# A nanobody against the UPF0235 protein NE0395

Target, NE0395 from Betaproteobacteria: MSWYSFGNDRSLLILKLYVQPGARQTEAVGICGEELKIKLAALPVDGKANRALTEFLAKRFNVPRKNITLKRGEQSRHKVVEVCQSSNGPEVLFSEMRAE

Starting nanobody: EVQLVESGGGLVQPGGSLRLSCAASGRIYEIIREAWYRQAPGKGRELVAGIFISDKEKYADSVKGRFTISRDNAKNTLYLQMNSLRPEDTAVYYCAANVIYVVDYSSDESEIEYYWGQGTLVTVSS

Computed backbone of the complex, before any changes:
């Protein structure tokens, strides 16, 4: 089972994430089991980590935050997130190739 | 470690065709994106064509309609079919990939890195 999948509707992307708050920058850093491990630039306090994750995903997938739904893991590092109506694929979670 | 090796370059006349190959080897968990870049003498390296894990394709305007990127997952090989070649296509062509590679199978440890091939020269000349 991959860390990402499309729902029956190809406009729905499902992500399985392992999220570690407290990083200097938000970035994908590898795979852990069936989850993409993301270091998140946010304090591990109340809803701040979840908001920062949602904002990061909305920006990368070029959708409004309302199109990002945290389906599981509101109080867990193990999260399942749905991305609706994005024309971008899961590759946008990774840094672009640098020309230099 | 992951290694990318290009082949298929050479000398061809204007209007001709070439097919470039990029064989990927090593402890690859997943390839997030792969691309062909080229660098003409005295110029910077530019994207020619890319293919993403989502199967989306991307082409530079200068090659659209003439070049086709494709991938054989069974052979872990990226291809660039170049048709209707022009003198301005002359360059060293590089394969590049963004890879999730396996550090240690027993500990389920992986990392994300970018890899470049050594390049293959394509010369389009009479």
């Amino acid at each position: 089972m991959s860390w990402y999948s499309f729902g029956n509707d190809r406009s729905l992307l499902i992500l399985k994430l392992y999220v570690q708050p407290g990083a200097r920058q938000t970035e994908a850093v590898g795979i852990c089991g069936e989850e993409l491990k993301i270091k998140l630039a946010a304090l591990p306090v109340d809803g701040k980590a979840n908001r920062a994750l949602t904002e990061f995903l909305a920006k990368r997938f070029n959708v409004p935050r309302k199109n990002i739904t945290l389906k599981r893991g509101e109080q867990s590092r193990h999260k399942v997130v749905e991305v609706c109506q994005s024309s971008n694929g899961p590759e946008v979670l990774f840094s672009e190739m640098r020309a230099e | 470690e992951v290694q990318l090796v290009e082949s298929g370059g050479g000398l061809v006349q204007p209007g001709g065709s070439l097919r470039l190959s990029c064989a990927a080897s090593g402890r690859i968990y997943e390839i997030i994106r792969e691309a062909w870049y080229r660098q003409a003498p005295g110029k910077g390296r530019e994207l020619v064509a890319g293919i993403f894990i989502s199967d989306k394709e991307k082409y530079a305007d200068s090659v659209k309609g003439r070049f086709t990127i494709s991938r054989d997952n069974a052979k872990n090989t990226l291809y660039l079919q170049m048709n209707s070649l022009r003198p301005e296509d002359t360059a060293v062509y590089y394969c590049a990939a963004n890879v999730i590679y396996v550090v240690d199978y027993s500990s389920d440890e992986s990392e994300i890195e970018y890899y470049w091939g050594q390049g293959t020269l394509v010369t389009v000349s009479s």

The site spanned the target's strand around Ile31, the helix and loop from Pro90 to Met97, and Trp3 and Tyr4 near its N-terminus. All structures and binding effects here were computed, not measured in a laboratory. Residues belong to the binder unless assigned to the target, and numbering runs sequentially along each chain, without an antibody scheme.

## CDR2 and the target's C-terminal region

In the first trial, p.Tyr29Phe, p.Lys56Arg and p.Tyr114Phe made the nanobody a tighter predicted partner. Lys56 had hydrogen-bonded to the backbone of target Ser87, whereas Arg56 formed a salt bridge with target Glu91. Position 29 left target Ile31, and position 114, lacking its hydroxyl, lost its hydrogen bonds but stayed against target Met97. The pose shifted, pairing the backbone of Tyr101 with target Ile31. That pairing and the salt bridge may have outweighed the losses. All three substitutions were carried forward.

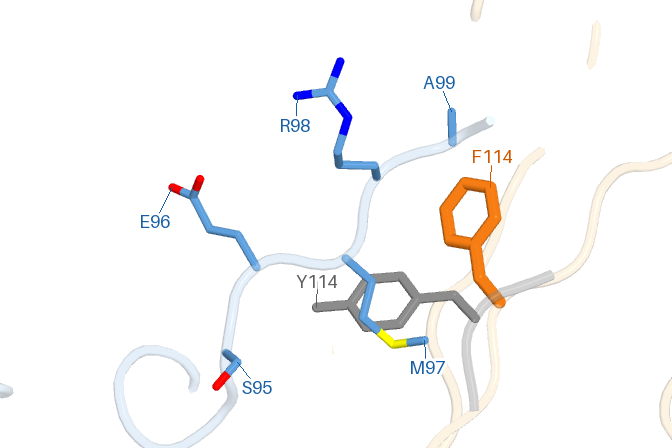
The p.Tyr114Phe substitution beside target Ser95 to Ala99, with the old side chain gray, the new orange and target residues blue. Here and below, any dashes link polar atoms that lie close in one sampled model; the description keeps to bonds found in a majority of the models.

Together, p.Ser54His, p.Asp104Leu and p.Phe114Met probably impaired binding, as modelled against the new best design so far. His54 exchanged serine's hydrogen bonds to target Arg10 and Glu91 for contact with target Phe6. Met114 lost target Met97, while position 104 remained peripheral. A small hydroxyl at 54 may fit beside the target's carboxylate better than a ring does.

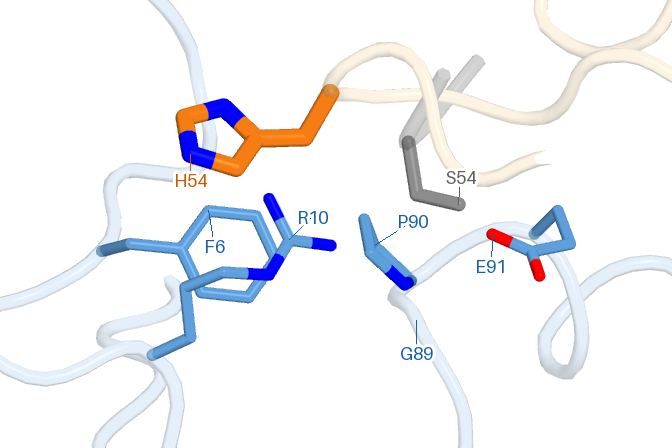
The p.Ser54His substitution with target Phe6, Arg10 and Glu91.

Within the binder, p.Ile32Leu, p.Ile53Val and p.Asp108Tyr greatly decreased predicted affinity. Ile32 had rested on target Glu91 and Phe94, Ile53 on target Tyr4 and Glu91, and Asp108 had formed a salt bridge with target Lys37. Tyrosine cannot supply that charge, but the variant could not be placed reliably, so its contacts were unknown.

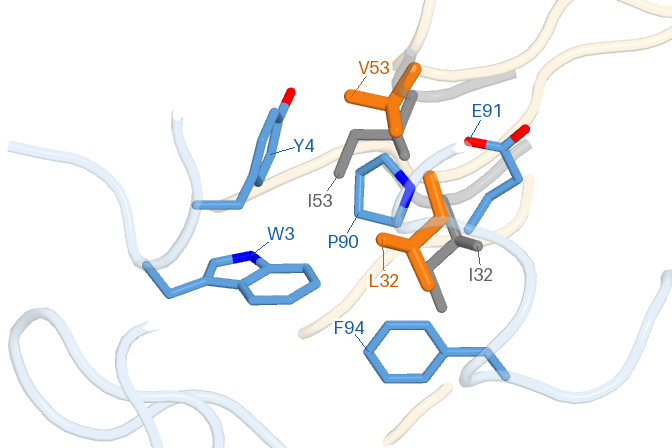
The p.Ile53Val and p.Ile32Leu substitutions with target Tyr4, Glu91 and Phe94.

## CDR3 along the target strand

With p.Val103Tyr, p.Asp108Tyr and p.Glu109Ile engineered in, the target was predicted to find the nanobody a far looser partner. Val103 had lain over target Gly30 and paired its backbone with target Ile31, while Asp108 had engaged target Gln20, Lys37 and Lys39. Neither tyrosine held a lasting contact, and position 109 stayed marginal. Tyr101 and Tyr105 also lost hydrogen bonds, suggesting a wider disturbance of the loop.

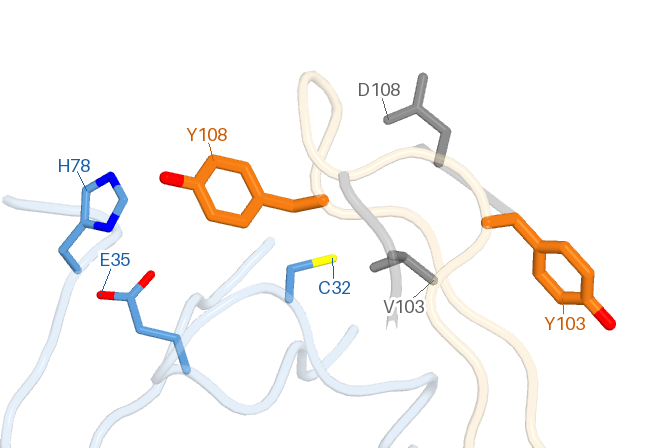
The p.Val103Tyr and p.Asp108Tyr substitutions with target Cys32, Glu35 and His78, the old binder laid onto the new pose.

Next, p.Tyr101Phe, p.Val103Lys and p.Asp104Arg were predicted to impair binding severely. Positions 101 and 103 kept their backbone bonds to target Ile31, Lys103 added target Val29, and position 104 still only grazed target Cys32. Ser110 lost a hydrogen bond to target Ala28, but the contacts hardly explained so large a drop.

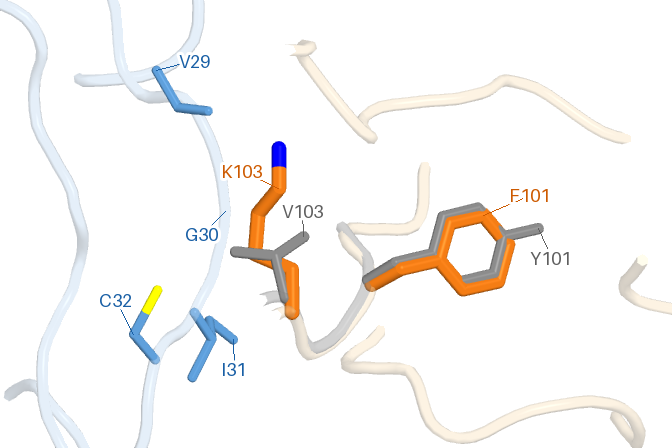
The p.Val103Lys and p.Tyr101Phe substitutions along target Val29 to Cys32.

The combination of p.Glu30Met, p.Val103Trp and p.Tyr105Leu sharply decreased computed affinity. Met30 replaced a hydrogen bond to target Trp3 with nonpolar contact. Leu105 lost tyrosine's hydrogen bonds to target Cys32 and Glu35 and its contact with target His78. Trp103 kept valine's contacts, yet Tyr101 came unpaired from the strand, perhaps because the loop had to accommodate the large indole.

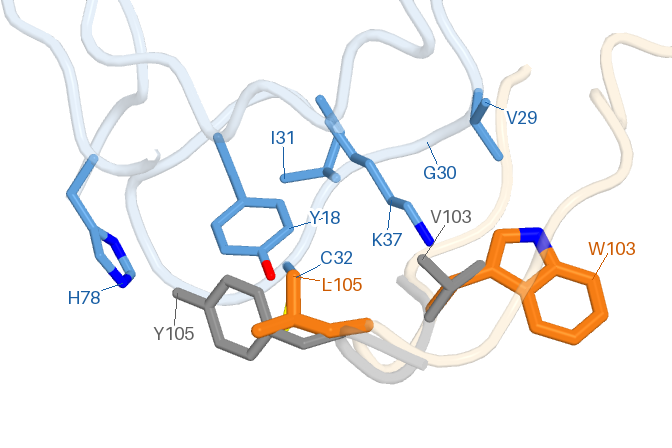
The p.Tyr105Leu and p.Val103Trp substitutions with target Tyr18, Gly30, Cys32 and His78.

## Around target Tyr4 and Glu91

Introducing p.Ile53Lys, p.Ser54His and p.Val103Trp gave a much looser predicted partner. No dependable pose emerged. The trial put a charge where Ile53 had met target Tyr4, removed the hydroxyl that bonded to target Glu91, and added bulk over target Gly30. Any of these could have contributed.

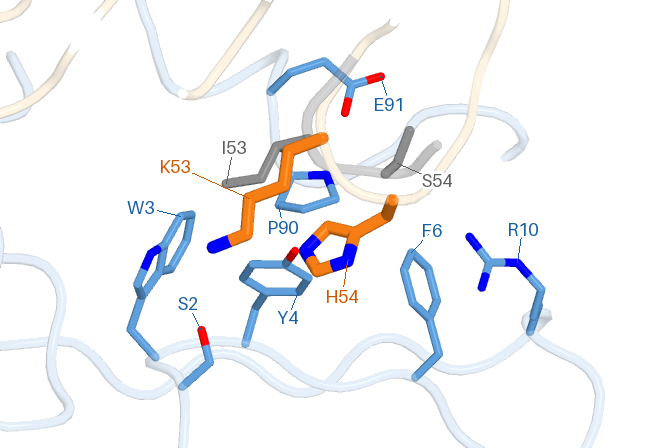
The p.Ser54His and p.Ile53Lys substitutions, laid onto the earlier pose, with target Tyr4, Arg10 and Glu91.

In the model, p.Glu30Gln, p.Ile53Met and p.Ser107His probably impaired binding. Gln30 preserved the hydrogen bond to target Trp3, and Met53 reached target Trp3 and Pro90 but lost the backbone bond to target Tyr4. His107 let go of target Lys37, and the pose shifted, unpairing Tyr101. Broader side-chain contact apparently did not repay the lost backbone bonds.

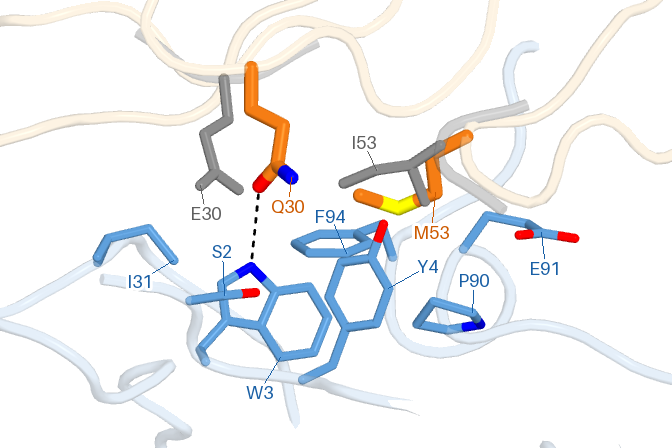
The p.Ile53Met and p.Glu30Gln substitutions with target Trp3, Tyr4 and Pro90.

The substitutions p.Ile32Leu, p.Ile53Leu and p.Phe114Ile greatly decreased predicted affinity. Leu32 traded target Glu91 for Met97, Leu53 lost the backbone bond to target Tyr4, and Ile114 no longer held target Met97. All three positions remained hydrophobic, so side-chain shape seemed to matter.

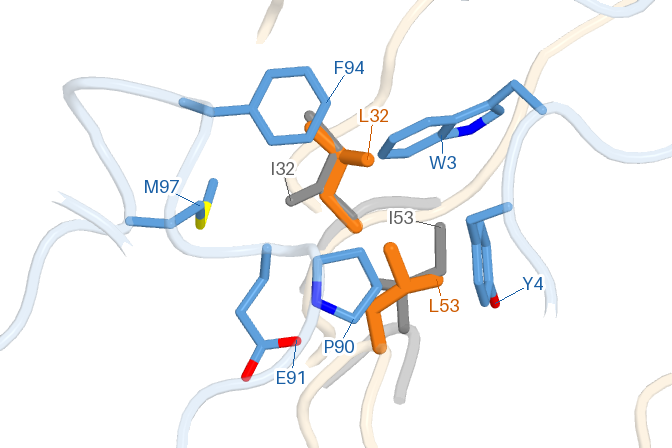
The p.Ile53Leu and p.Ile32Leu substitutions with target Tyr4, Glu91, Phe94 and Met97.

## The surface from target Val29 to Cys32

With p.Phe52Tyr, p.Val103Ile and p.Glu113Ser, the nanobody was predicted to be an essentially unchanged partner. Tyr52 added target Met97 to its contact with target Glu91. Ile103 kept valine's interactions and extended to target Val29 and Cys32, while position 113 stayed off the interface. The extra contacts brought no net gain, and the set was not kept.

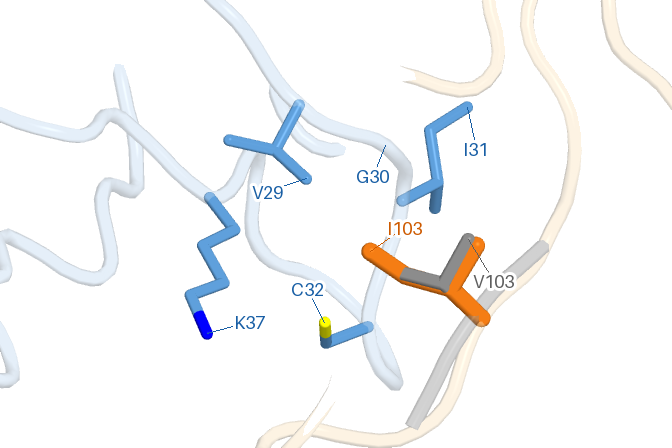
The p.Val103Ile substitution with target Val29 to Cys32 and Lys37.

Combining p.Phe52Tyr, p.Ile100Phe and p.Val103Leu severely impaired modelled binding. Tyr52 behaved as before, which pointed toward the other two. Ile100 had fitted against target Gly30, Ile31 and Phe94. In a shifted pose, Phe100 made a backbone bond to target Ile31 while positions 101 and 103 lost theirs, and Leu103 merely brushed target Cys32. Valine and isoleucine branch at the β-carbon and favor extended backbones, which may have helped hold the earlier register.

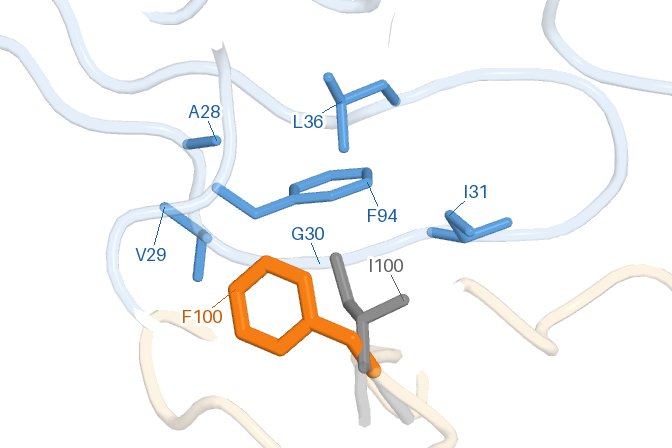
The p.Ile100Phe substitution with target Ala28 to Ile31 and Phe94.

Within the binder, p.Arg56Leu, p.Ile100Thr and p.Ser107Pro sharply decreased expected affinity. With no trustworthy pose, only chemistry offered reasons. Leucine could not form the salt bridge to target Glu91, threonine brought a hydroxyl to a hydrophobic patch, and proline might have disrupted the backbone bond to target Lys37.

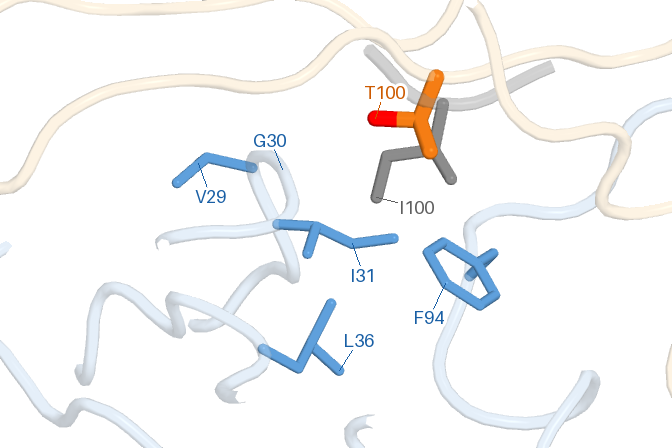
The p.Ile100Thr substitution with target Gly30, Ile31 and Phe94.

Engineering in p.Val103Ile, p.Glu111Gly and p.Ile112Val produced a tighter predicted partner. Ile103 again added target Val29 and Cys32. Gly111 kept the backbone bond to target Val29, and Val112 exchanged target Ala28 for Val29 while retaining target Phe94. Phe29 and Val102 also settled against target Ile31, suggesting a closer fit along the strand. Ile103 had already appeared in a neutral trial, so it could not take sole credit. This became the best design so far, with all three carried forward.

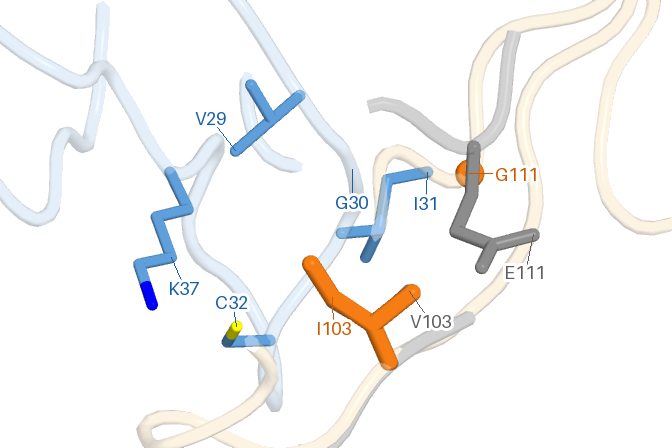
The p.Val103Ile and p.Glu111Gly substitutions along target Val29 to Cys32.

## The patches at target Tyr18 and Phe94

Against that design, p.Ile32Tyr, p.Tyr105Val and p.Ser107Glu probably impaired binding, as computed. Tyr32 lost target Glu91, and neighboring Arg33 lost hydrogen bonds to the backbone of target Glu91 and Phe94. Val105 still touched target Tyr18 and Cys32 but gave up target His78 and tyrosine's side-chain hydrogen bonds. Glu107 kept the backbone bond to target Lys37, leaving positions 32 and 105 the likelier causes.

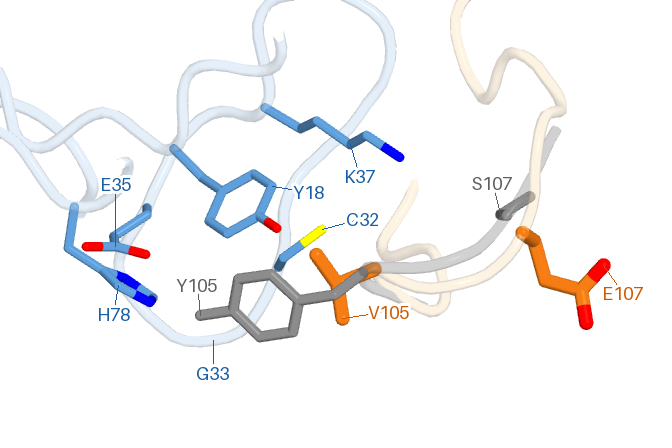
The p.Tyr105Val and p.Ser107Glu substitutions with target Tyr18, Glu35, Lys37 and His78.

The set p.Glu34Met, p.Asn98Lys and p.Ile100Val did not appreciably alter predicted affinity and was not kept. Position 34 stayed clear of the target. Lys98 bonded to the backbone of target Ser95, which asparagine had only skimmed, while Arg33 lost its bond to target Glu91. Val100 preserved isoleucine's contacts, consistent with a preference for a nonpolar, β-branched residue.

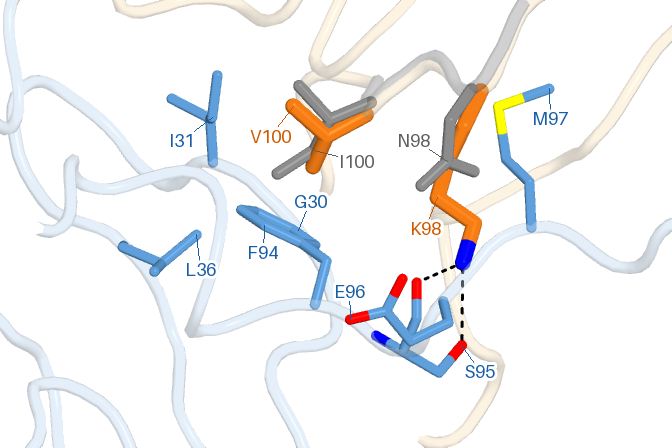
The p.Ile100Val and p.Asn98Lys substitutions with target Ile31, Phe94 and Ser95.

Given p.Asn98Lys, p.Val102Tyr and p.Tyr105Ile, the target was expected to find the nanobody much the same partner, and the best design so far stood. Lys98 again bonded to target Ser95, and Tyr102 lay against target Ile31 as valine had. Ile105 shed the same contacts as Val105, while Arg33 gained a salt bridge with target Glu100. Tyr105 therefore seemed replaceable in this company, though gains elsewhere may have masked a cost.

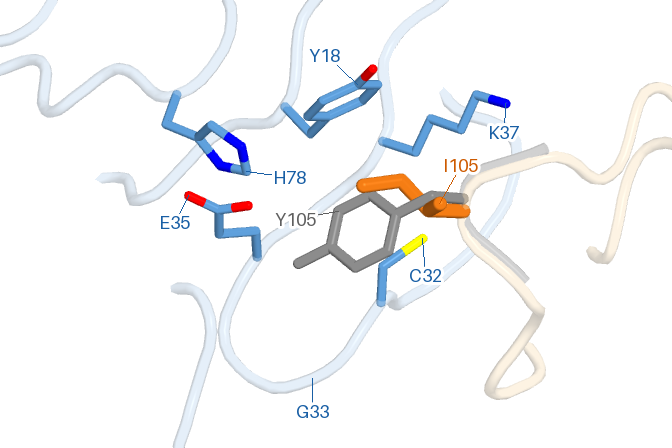
The p.Tyr105Ile substitution with target Tyr18, Cys32, Glu35 and His78.

## Hydrogen bonds to the helix and strand

Together, p.Glu30Tyr, p.Ser54Phe and p.Ile100His were predicted to impair binding severely. The variant's position on the target was uncertain. Rings had replaced the side chains bonding to target Trp3 and Glu91, and polar histidine had replaced the isoleucine against target Ile31 and Phe94, all plausible mismatches.

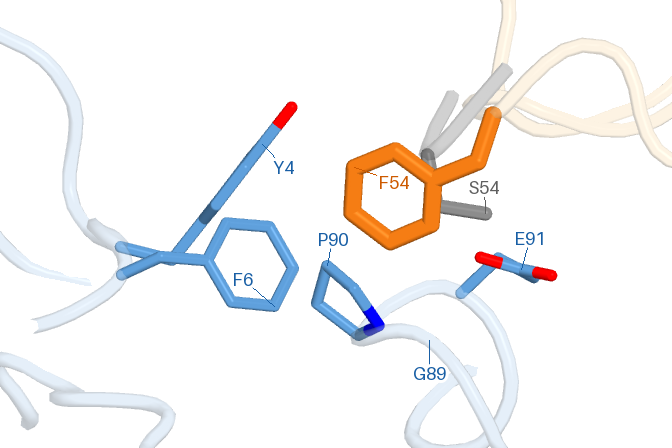
The p.Ser54Phe substitution with target Tyr4, Phe6 and Glu91.

The substitutions p.Arg33Pro, p.Phe52Met and p.Phe114His greatly decreased computed affinity, again leaving no reliable pose. Arg33 had hydrogen-bonded to the backbone of target Glu91, Phe94 and Ser95, and proline has no donor to replace it. Phe52 and Phe114 had rested on target Glu91 and Met97 respectively, so their loss may also have mattered.

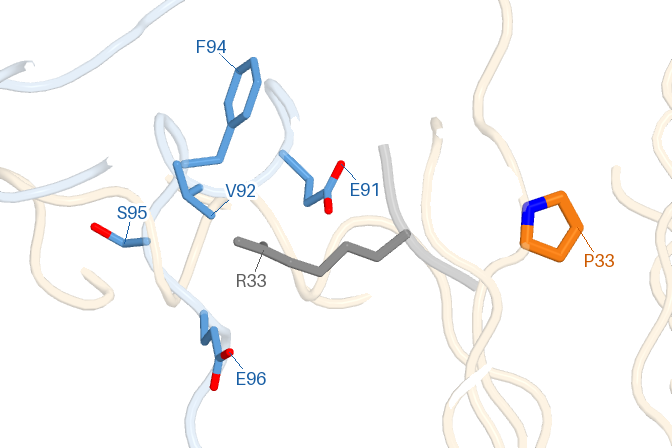
The p.Arg33Pro substitution, laid onto the earlier pose, with target Glu91, Phe94 and Ser95.

With p.Ile103Thr, p.Gly111Pro and p.Val112Ile, the nanobody became a far looser predicted partner. Thr103 kept its backbone pairing but lost target Val29 and Cys32, and Ile112 also lost target Val29. Pro111, which has no amide hydrogen, lost the backbone bond that both glutamate and glycine had made to target Val29. The loop had plausibly loosened at that end of the strand.

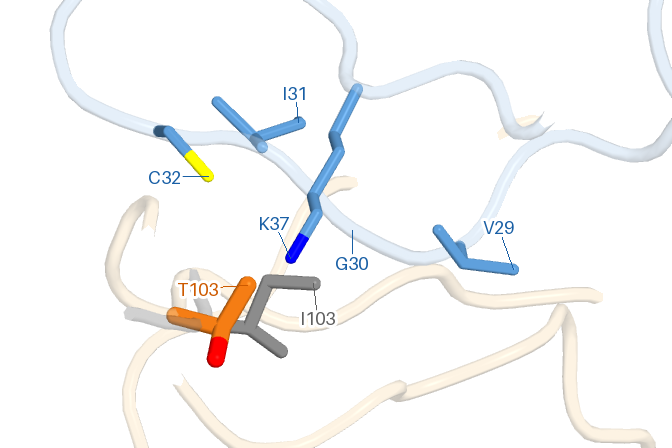
The p.Ile103Thr substitution with target Val29 to Cys32 and Lys37.

## The whole interface

The best design overall carried p.Tyr29Phe, p.Lys56Arg, p.Val103Ile, p.Glu111Gly, p.Ile112Val and p.Tyr114Phe. It had a confidently modelled interface and was predicted to bind far better than the starting nanobody.

Final sequence: EVQLVESGGGLVQPGGSLRLSCAASGRIFEIIREAWYRQAPGKGRELVAGIFISDREKYADSVKGRFTISRDNAKNTLYLQMNSLRPEDTAVYYCAANVIYVIDYSSDESGVEFYWGQGTLVTVSS

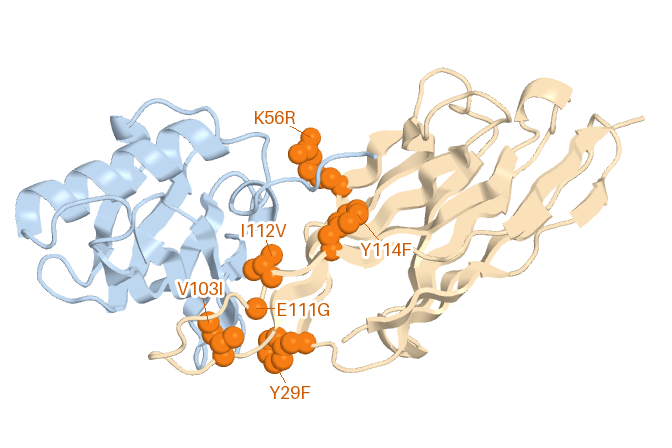
The final complex, with the target pale blue, the binder pale orange and side chains that differ from the start as orange spheres.

Because substitutions always came in groups, the preferences at single positions remained inferences. The predictions favored a CDR3 paired with the target strand, through backbone bonds from 101 and 103 to target Ile31 and from 111 to target Val29. Nonpolar, β-branched side chains suited this surface: isoleucine or valine at 100 and 103, and valine at 112 beside Gly111. Tyr105, Ser107 and Asp108 extended the interface toward target Tyr18, Lys37 and Lys39.

Around target Glu91, the predictions favored Arg33 for backbone hydrogen bonds, a small hydroxyl at 54 and Arg56 for a salt bridge. Ile32, Phe52 and Ile53 supplied the surrounding packing, and Phe114 covered target Met97. They disfavored sets with aromatic or polar residues at 100 or 103, leucine at 32, 53 or 103, rings at 54 or 108, or proline at 33, 107 or 111.